# Mutating a nanobody against a Leptospira DUF3365 protein

The target is a DUF3365 domain-containing protein from Leptospira, possibly represented here by a single domain.

Target sequence: MIRFLILSLVLFSLQCKGNISDSEKEKQAVSLIGEMQKELLTNLTESIQTKGIEASITHCSKISPELENKLSHSGWNIKRISQKNRNPHHFPDVRQLAVLKQWETVLQEGKKPEVFISKEGSSFLVMKPILLAPNCVVCHGNDTEIDSKVRSKILEIYPNDKAIGYKTGDLRGAFVAEFKE

The binder is a 126-residue nanobody, numbered sequentially rather than by an antibody scheme.

Starting sequence: QVQLVESGGGPVEAGGSLRLSCAASGRSFSQHDYAWFRQAPGKEREFLSVLLALPPKPSIADSVKGRFTMSRDPAKITVYLQMNGLKPEDTAVYYCAARDPFDVGDLDDEKDYDDWGQGTQVTVSS

Predicted structure:
Amino acid sequence: MIRFLILSLVLFSLQCKGNISDSEKEKQAVSLIGEMQKELLTNLTESIQTKGIEASITHCSKISPELENKLSHSGWNIKRISQKNRNPHHFPDVRQLAVLKQWETVLQEGKKPEVFISKEGSSFLVMKPILLAPNCVVCHGNDTEIDSKVRSKILEIYPNDKAIGYKTGDLRGAFVAEFKE
Amino acid sequence: QVQLVESGGGPVEAGGSLRLSCAASGRSFSQHDYAWFRQAPGKEREFLSVLLALPPKPSIADSVKGRFTMSRDPAKITVYLQMNGLKPEDTAVYYCAARDPFDVGDLDDEKDYDDWGQGTQVTVSS
Repeated sequence: MIRFLILSLVLFSLQCKGNISDSEKEKQAVSLIGEMQKELLTNLTESIQTKGIEASITHCSKISPELENKLSHSGWNIKRISQKNRNPHHFPDVRQLAVLKQWETVLQEGKKPEVFISKEGSSFLVMKPILLAPNCVVCHGNDTEIDSKVRSKILEIYPNDKAIGYKTGDLRGAFVAEFKE
Repeated sequence: QVQLVESGGGPVEAGGSLRLSCAASGRSFSQHDYAWFRQAPGKEREFLSVLLALPPKPSIADSVKGRFTMSRDPAKITVYLQMNGLKPEDTAVYYCAARDPFDVGDLDDEKDYDDWGQGTQVTVSS
């Protein structure tokens, strides 16, 4: 009797983990995206405020993938994507690109793009749009907004960087959280 | 979220100077844009200056450009507004505010600021 009770508790625990409702998956995705955004901002702002933008490029290039790996656990994969990517691993797949294009249309209509949620087979996908904030033009803006030494340092680390020429309010990319059962 | 407390207000003669302080509390000091607003009696709240979380560029309203400067001290977790050449029309309650640096809203719109201090009174006598 005691052995069957222990097995039942273990089985219920495993089933509870593997059978998360869609509502709970949405809450978890929003929370993970929020944590990623906060951690990226904290690391970036503290580094830049202490040593300046140019000196921070190398440090932040290491922190970003480490954070994506740290937060990608328990069935979740978390990352940033962009059609004009800086990191070559951040280019969107076909589904993700379609969402980015839809959001560009929404922005052209003067509306705010909203979180995208999709369930396909065993995959639960959440995407949150990243719009370019005024803070971001120092690395993603035009030639007058990006210091030439900063641009050179970016190209040293990301020789094929595409993430420039943005204006405030432009679609920079997205946070992506995907759960696979 | 960040809690904000202004200080350093008070009476001052026209042509004088004051430095306002905004003490922030919370673990996310570096994760916010900080702004100064003021509200004169019977008037709407007026944007003065914003210091973005990612330097180098503060923005300052034309009405106070050349007279007011904004700065931060991360060691003291404090934001400052240095006010020089004060005029009677600068008499107002001065507010410190904080916003999410990922917001794309207008930097001079009070609706885009989530956290506010209680304000500090500045009175400039002629």

The site on the target combines a helical stretch, including Leu41, Thr45, Ile48 and Gln49, with a segment from Leu131 through Pro134 and Asn135 to Val138. All structures and binding changes below were computed, and none was confirmed by measurement. Each trial mutated the nanobody and was compared with the best design so far.

## Trial 1: A53L + L54P + F102Y

In CDR2, the Ala53 backbone hydrogen-bonded to target Gln49 and Asn135. Leu54 lay against target Leu44, Thr45, Ile48 and Asn135, also bonding to Asn135 through its backbone. Phe102 in CDR3 touched target Gln37 and Leu41.

Computed binding fell sharply, with no reliable pose, and the starting design stayed. Proline lacks a backbone NH and may have disrupted CDR2, though any of the three could have been responsible.

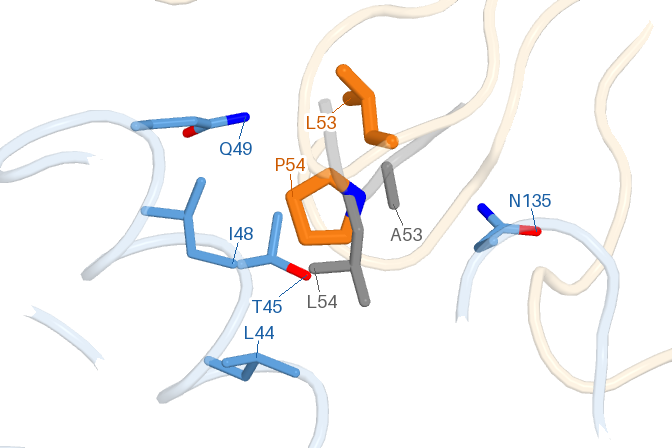
L54P and A53L near target Ile48, Gln49 and Asn135, with old side chains gray, new ones orange and target residues blue. Throughout, dashed lines are the polar contacts of just the one model drawn; the discussion ignores those that don't recur across predictions.

## Trial 2: L54F + P101T

Leu54 still sat between the two target segments. Pro101 in CDR3 touched target Leu41 and made a backbone hydrogen bond to Asn135.

The modelled interaction got stronger, and both mutations were kept. Phe54 lost target Leu44 and the backbone bond but reached Val138, while Thr101 hydrogen-bonded to Asn135 and nanobody Phe102 gained target Ala133. The added nonpolar contact may have outweighed hydrogen bonds lost in CDR1.

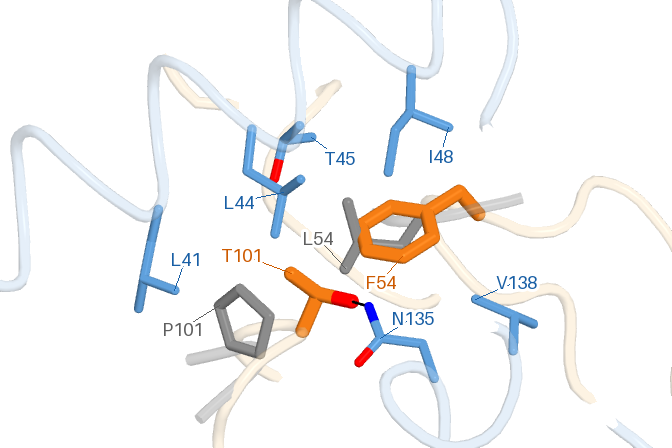
L54F and P101T with target Leu41, Ile48, Asn135 and Val138.

## Trial 3: A53G + F102N

Ala53 bonded through its backbone to target Gln49, and Phe102 now rested on target Leu41, Ala133 and Cys136.

The pair was expected to reduce affinity greatly and was dropped. No dependable pose emerged. Asparagine probably suited that nonpolar patch poorly, and glycine may have loosened CDR2.

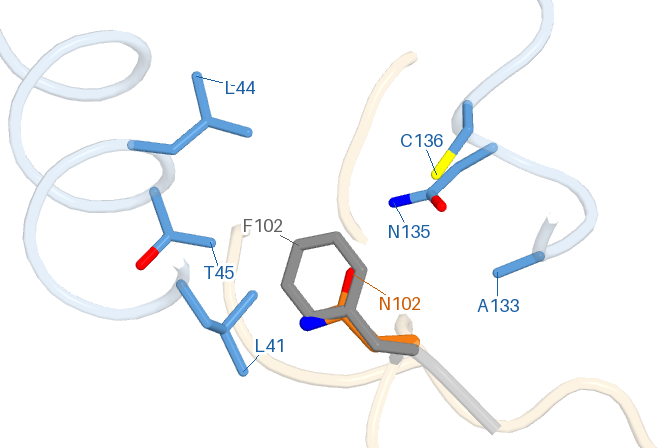
F102N beside target Leu41, Ala133 and Cys136.

## Trial 4: F102T + L107A

Phe102 covered the same patch, while Leu107 in CDR3 leaned on target Pro134.

Predicted binding dropped steeply, so neither mutation was retained. The pose was uncertain, but shrinking two hydrophobic side chains plausibly removed too much buried surface.

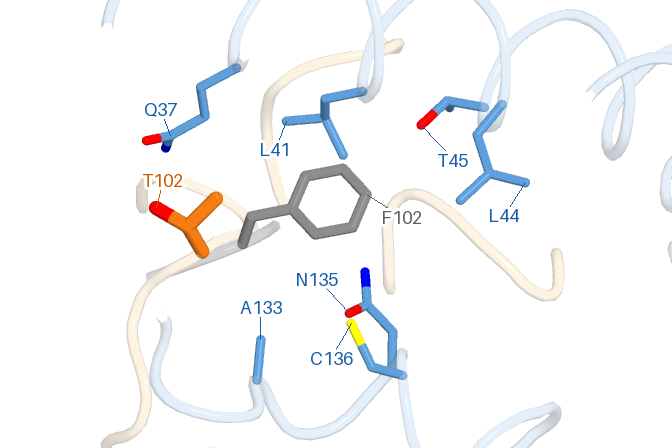
F102T near target Leu41, Ala133 and Cys136.

## Trial 5: S30R + L52M

Ser30 in CDR1 made a backbone hydrogen bond to target Gln49, and Leu52 in CDR2 touched target Asn135.

Computed binding went up, making this the best design so far. Arg30 kept the backbone bond, added another to Gln49 and lay along it, while Met52 reached both Pro134 and Asn135 on the target. Long, flexible side chains apparently extended the interface, though their separate contributions are unknown.

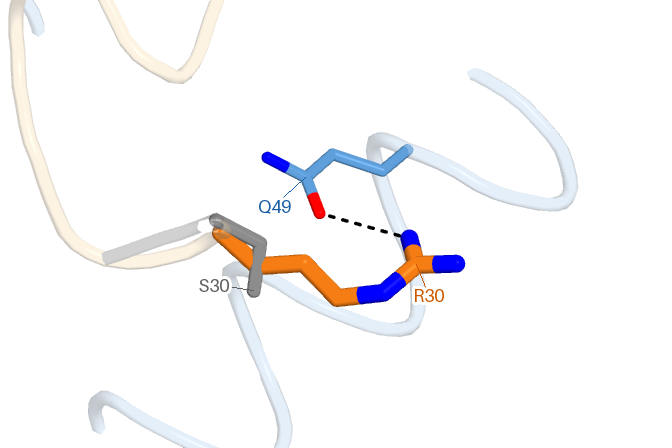
S30R beside target Gln49.

## Trial 6: S28D + F54L

Ser28 in CDR1 had no lasting target contact. Phe54 touched target Thr45, Ile48, Asn135 and Val138.

The modelled interaction became much weaker, and the pair was discarded. Asp28 formed a salt bridge with target Lys38, and Leu54 recovered its original contacts, but Arg30 no longer lay along target Gln49 and Phe102 lost target Ala133. An exposed salt bridge may have been poor compensation.

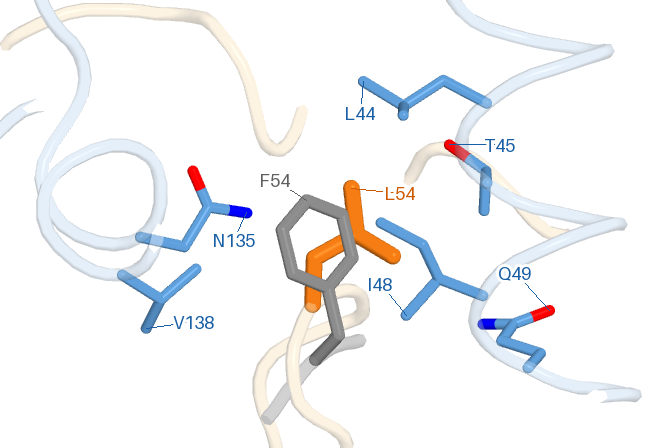
F54L among target Leu44, Thr45, Ile48, Asn135 and Val138.

## Trial 7: F54Y + T101Y

Phe54 held the same contacts, and Thr101 hydrogen-bonded to target Asn135.

A large fall in predicted affinity ruled the pair out. The complex could not be placed with confidence; two tyrosines may have crowded the space around Asn135.

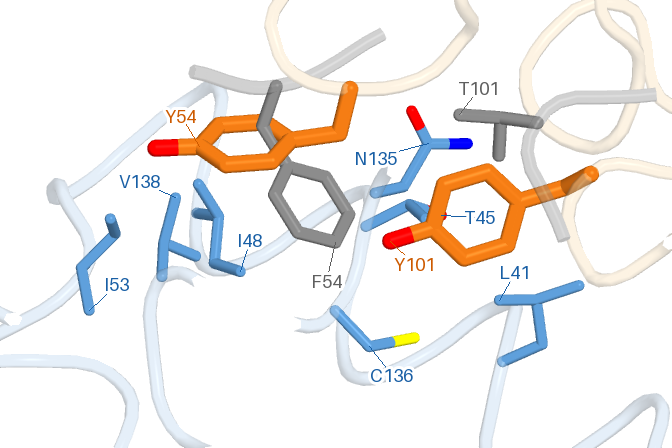
F54Y and T101Y with target Leu41, Ile48, Asn135 and Val138.

## Trial 8: Q31N + F102Y

Gln31 in CDR1 touched and hydrogen-bonded to target Thr45. Phe102 lay on target Leu41, Ala133 and Cys136.

Computed binding was essentially unchanged, and the best design so far stood. Asn31 added a hydrogen bond to target Thr42, and Tyr102 kept the ring's contacts while bonding to Thr45. Packing lost at nanobody Arg30 and Phe54 may have offset these gains. Tyrosine's tolerance here suggests that the CDR2 mutations were the trouble in trial 1.

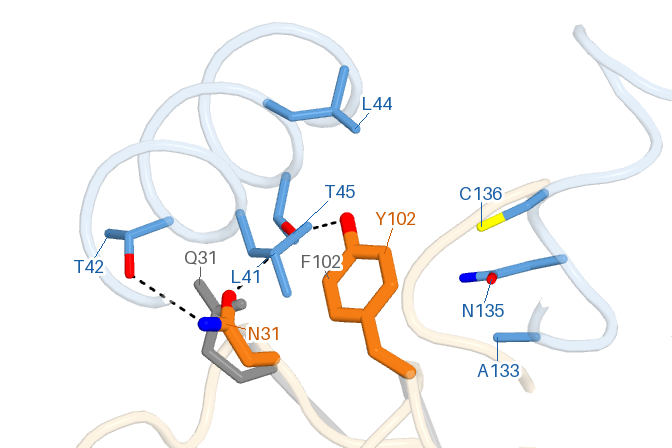
F102Y and Q31N near target Leu41, Thr42, Thr45 and Ala133.

## Trial 9: A53I + T101N + F102E

Ala53 bonded to target Gln49, Thr101 bonded to target Asn135, and Phe102 covered its nonpolar patch.

The modelled interaction weakened greatly, without a trustworthy pose, and all three were dropped. A charge against target Leu41 or a branched side chain at nanobody position 53 could have been costly.

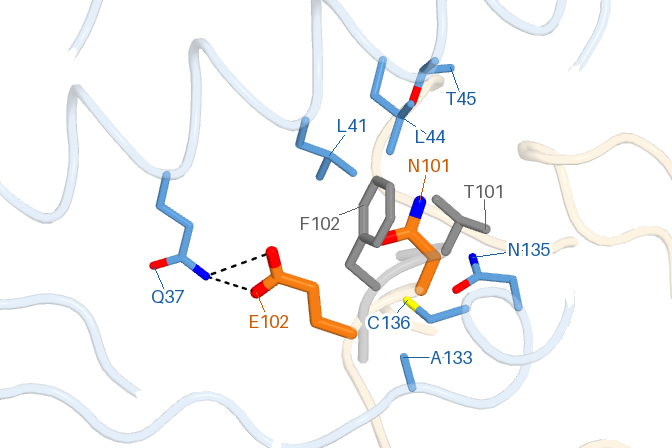
F102E and T101N near target Leu41, Ala133 and Asn135.

## Trial 10: A53S + R99K

Ala53 contacted target Gln49 through its backbone, while Arg99 in CDR3 only grazed target Pro134.

Computed binding went down, and the pair was set aside. Ser53 kept the backbone bond, but Lys99 made no steady contact. Nanobody Thr101 lost its bond to target Asn135, and nanobody Arg27 came near the like-charged target Lys38, perhaps reflecting an unfavorable shift of the loops.

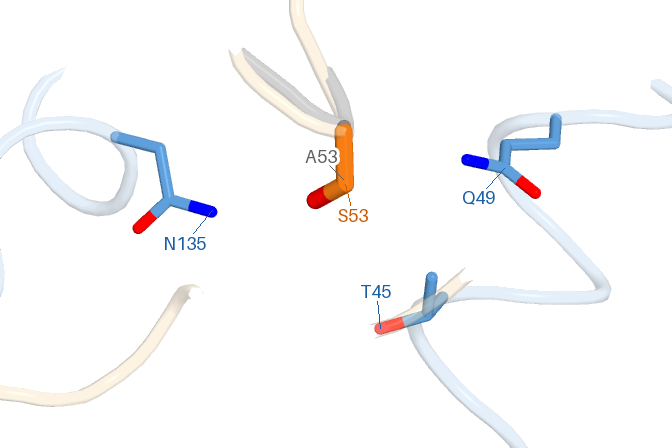
A53S with target Thr45, Gln49 and Asn135.

## Trial 11: F54L + F102L + D103T

Phe54 touched target Thr45, Ile48, Asn135 and Val138, and Phe102 touched target Leu41, Ala133 and Cys136. Asp103 in CDR3 brushed target Ala133 and Pro134.

Together these were expected to enhance affinity, and all were carried forward. Leu54 regained target Leu44 and its backbone bond to Asn135, Leu102 settled on target Gln37 and Leu41, and Thr103 remained peripheral. Nanobody Asp33 also recovered its bond to Asn135. Since F54L had accompanied a predicted loss in trial 6, its value probably depended on the mutations around it.

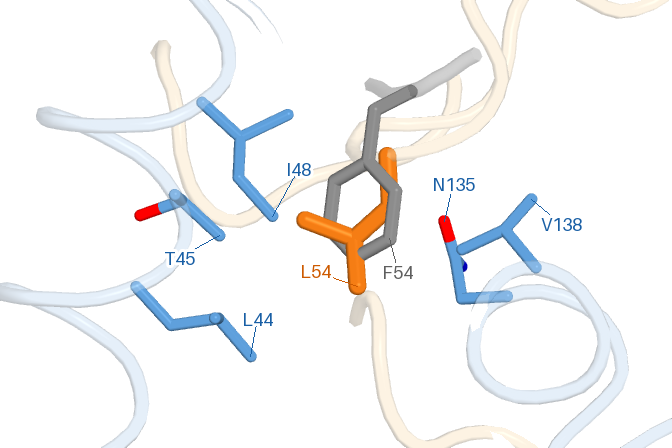
F54L with target Leu44, Thr45, Ile48, Asn135 and Val138.

## Trial 12: S28D + T103D

Ser28 had no steady partner, and Thr103 skimmed target Ala133 and Pro134.

Computed binding went far down, and both were rejected. Asp28 again paired with target Lys38, while Asp103 stayed marginal. Nanobody Asp33, Ala53 and Leu54 all lost hydrogen bonds to target Asn135, which likely outweighed the one Thr101 gained.

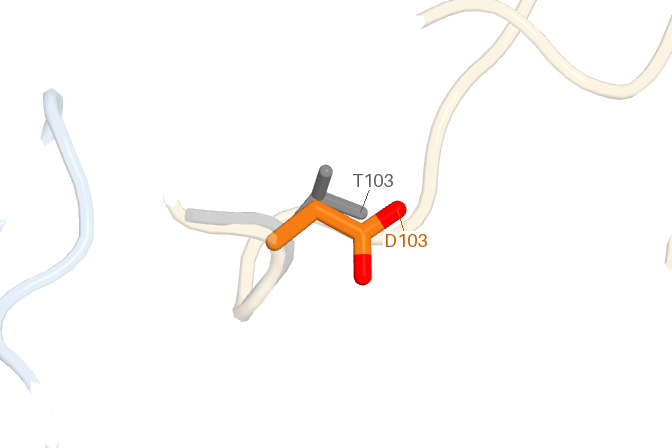
T103D, with no target residue close enough to be drawn.

## Trial 13: D33N + L102E + L107I

Asp33 in CDR1 hydrogen-bonded to target Asn135, Leu102 touched target Gln37 and Leu41, and Leu107 rested on target Pro134.

Predicted affinity was much lower, so the best design so far remained. Asn33 and Ile107 preserved the old contacts, and Glu102 even added a hydrogen bond to Gln37. However, holding a carboxylate against Leu41 probably carried a desolvation cost, and nanobody Pro55 and Val104 each lost a contact.

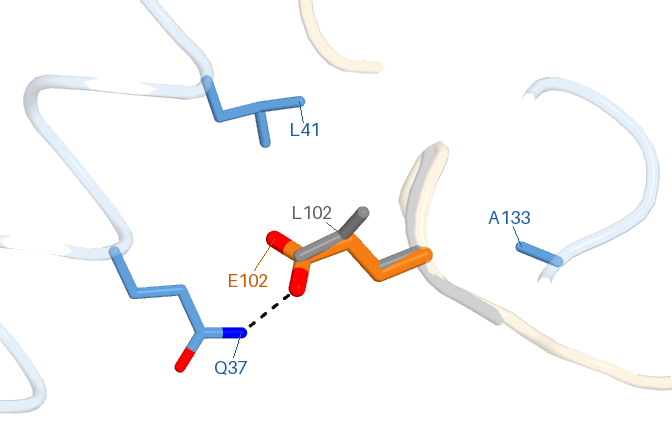
L102E beside target Gln37, Leu41 and Ala133.

## Trial 14: S28D + T101P

Ser28 remained unengaged. Thr101 touched target Leu41 and Asn135, bonding to the latter through its backbone.

The modelled interaction held about level, and the pair was not adopted. Asp28 hardly reached target Lys38, while Pro101 kept Leu41 and the backbone bond. That bond presumably used the carbonyl, which proline retains.

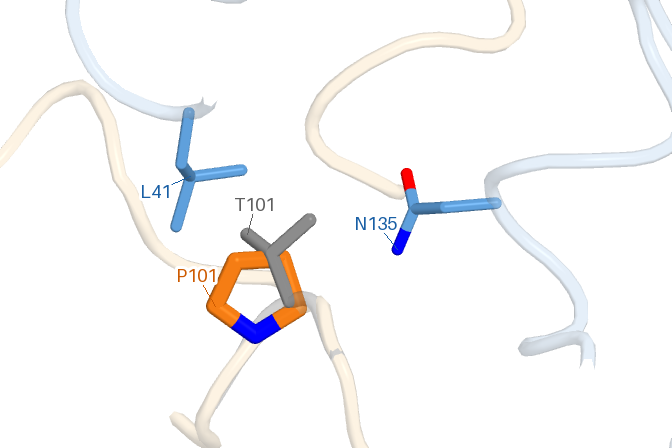
T101P with target Leu41 and Asn135.

## Trial 15: A53S + T103F

The Ala53 backbone bonded to target Gln49 and Asn135, and Thr103 lightly touched target Ala133 and Pro134.

This pair was expected to reduce affinity and was not kept. Ser53 preserved both bonds, but Phe103 found no real packing. Nanobody Pro55 lost target Asn135 and framework Arg72 lost target Gln49, suggesting a small displacement around CDR2.

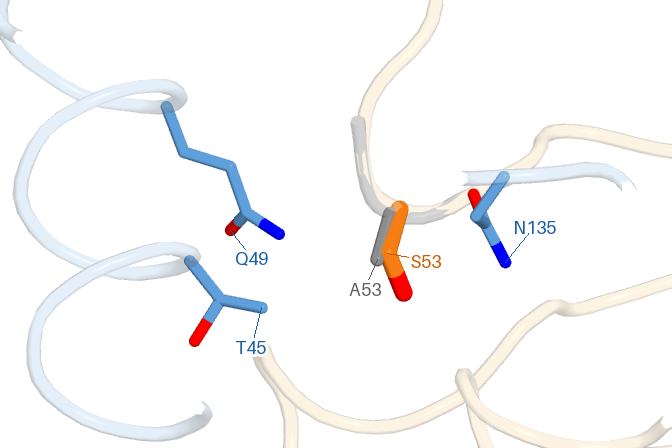
A53S beside target Thr45, Gln49 and Asn135.

## Trial 16: R30Y + V104I

Arg30 lay along target Glu46 and Gln49, with a backbone bond to Gln49. Val104 in CDR3 touched target Leu131 and Ala133.

The modelled interaction got far weaker, and both were discarded. Tyr30 added contacts with target Thr45, but Ile104 had no stable partner, Asp33 lost target Asn135 and Met52 lost target Pro134. Gains on the helix apparently could not replace that hold on the second segment.

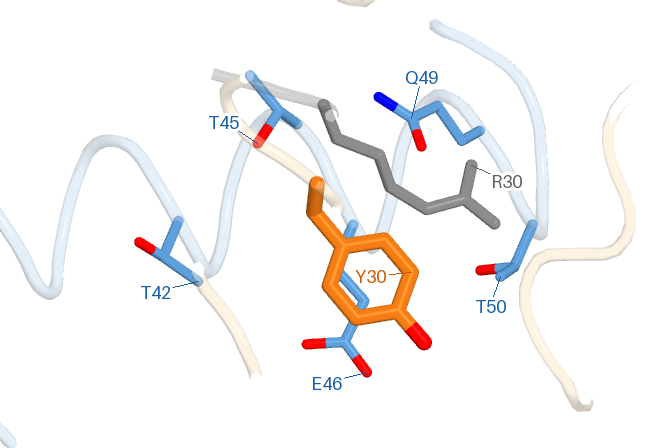
R30Y with target Thr45, Glu46 and Gln49.

## The best design

The design from trial 11 was the best overall, with a confidently modelled interface and far stronger predicted binding than the start. It carried S30R + L52M + P101T + F102L + D103T, with position 54 back to leucine.

Final sequence: QVQLVESGGGPVEAGGSLRLSCAASGRSFRQHDYAWFRQAPGKEREFLSVLMALPPKPSIADSVKGRFTMSRDPAKITVYLQMNGLKPEDTAVYYCAARDTLTVGDLDDEKDYDDWGQGTQVTVSS

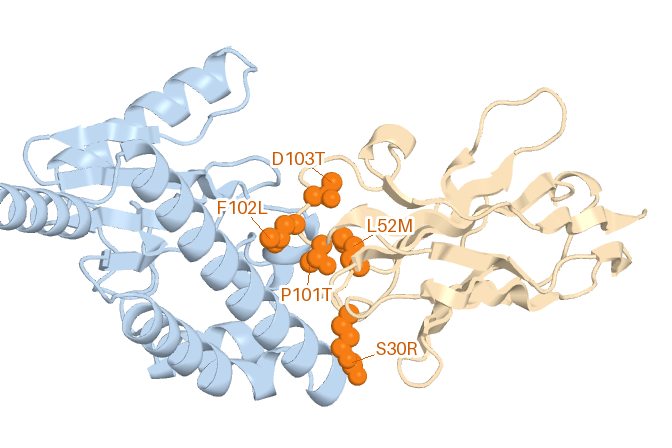
The whole final complex, with the target pale blue, the nanobody pale orange and side chains that differ from the start as orange spheres.

## What this target wants from a binder

The predictions favor a binder that surrounds target Asn135 with hydrogen bonds, from Asp33 and the backbones of residues 53, 54 and 101, and flanks them with hydrophobic packing. Binder position 54 suited leucine or phenylalanine against target Ile48, depending on context. Position 102 suited leucine or an aromatic ring against target Leu41, and position 101 took threonine or proline. Met52, Val104 and Leu107 covered the target from Leu131 to Pro134, while the long Arg30 lay along target Glu46 and Gln49.

The predictions also favor keeping Ala53, since every design that replaced it fared worse, and avoiding small polar or acidic side chains at 102. A salt bridge from position 28 to target Lys38 never came with a predicted gain. Because mutations were always tried together, these preferences remain inferences, but new peripheral contacts did not appear worth a weakened hold on Asn135.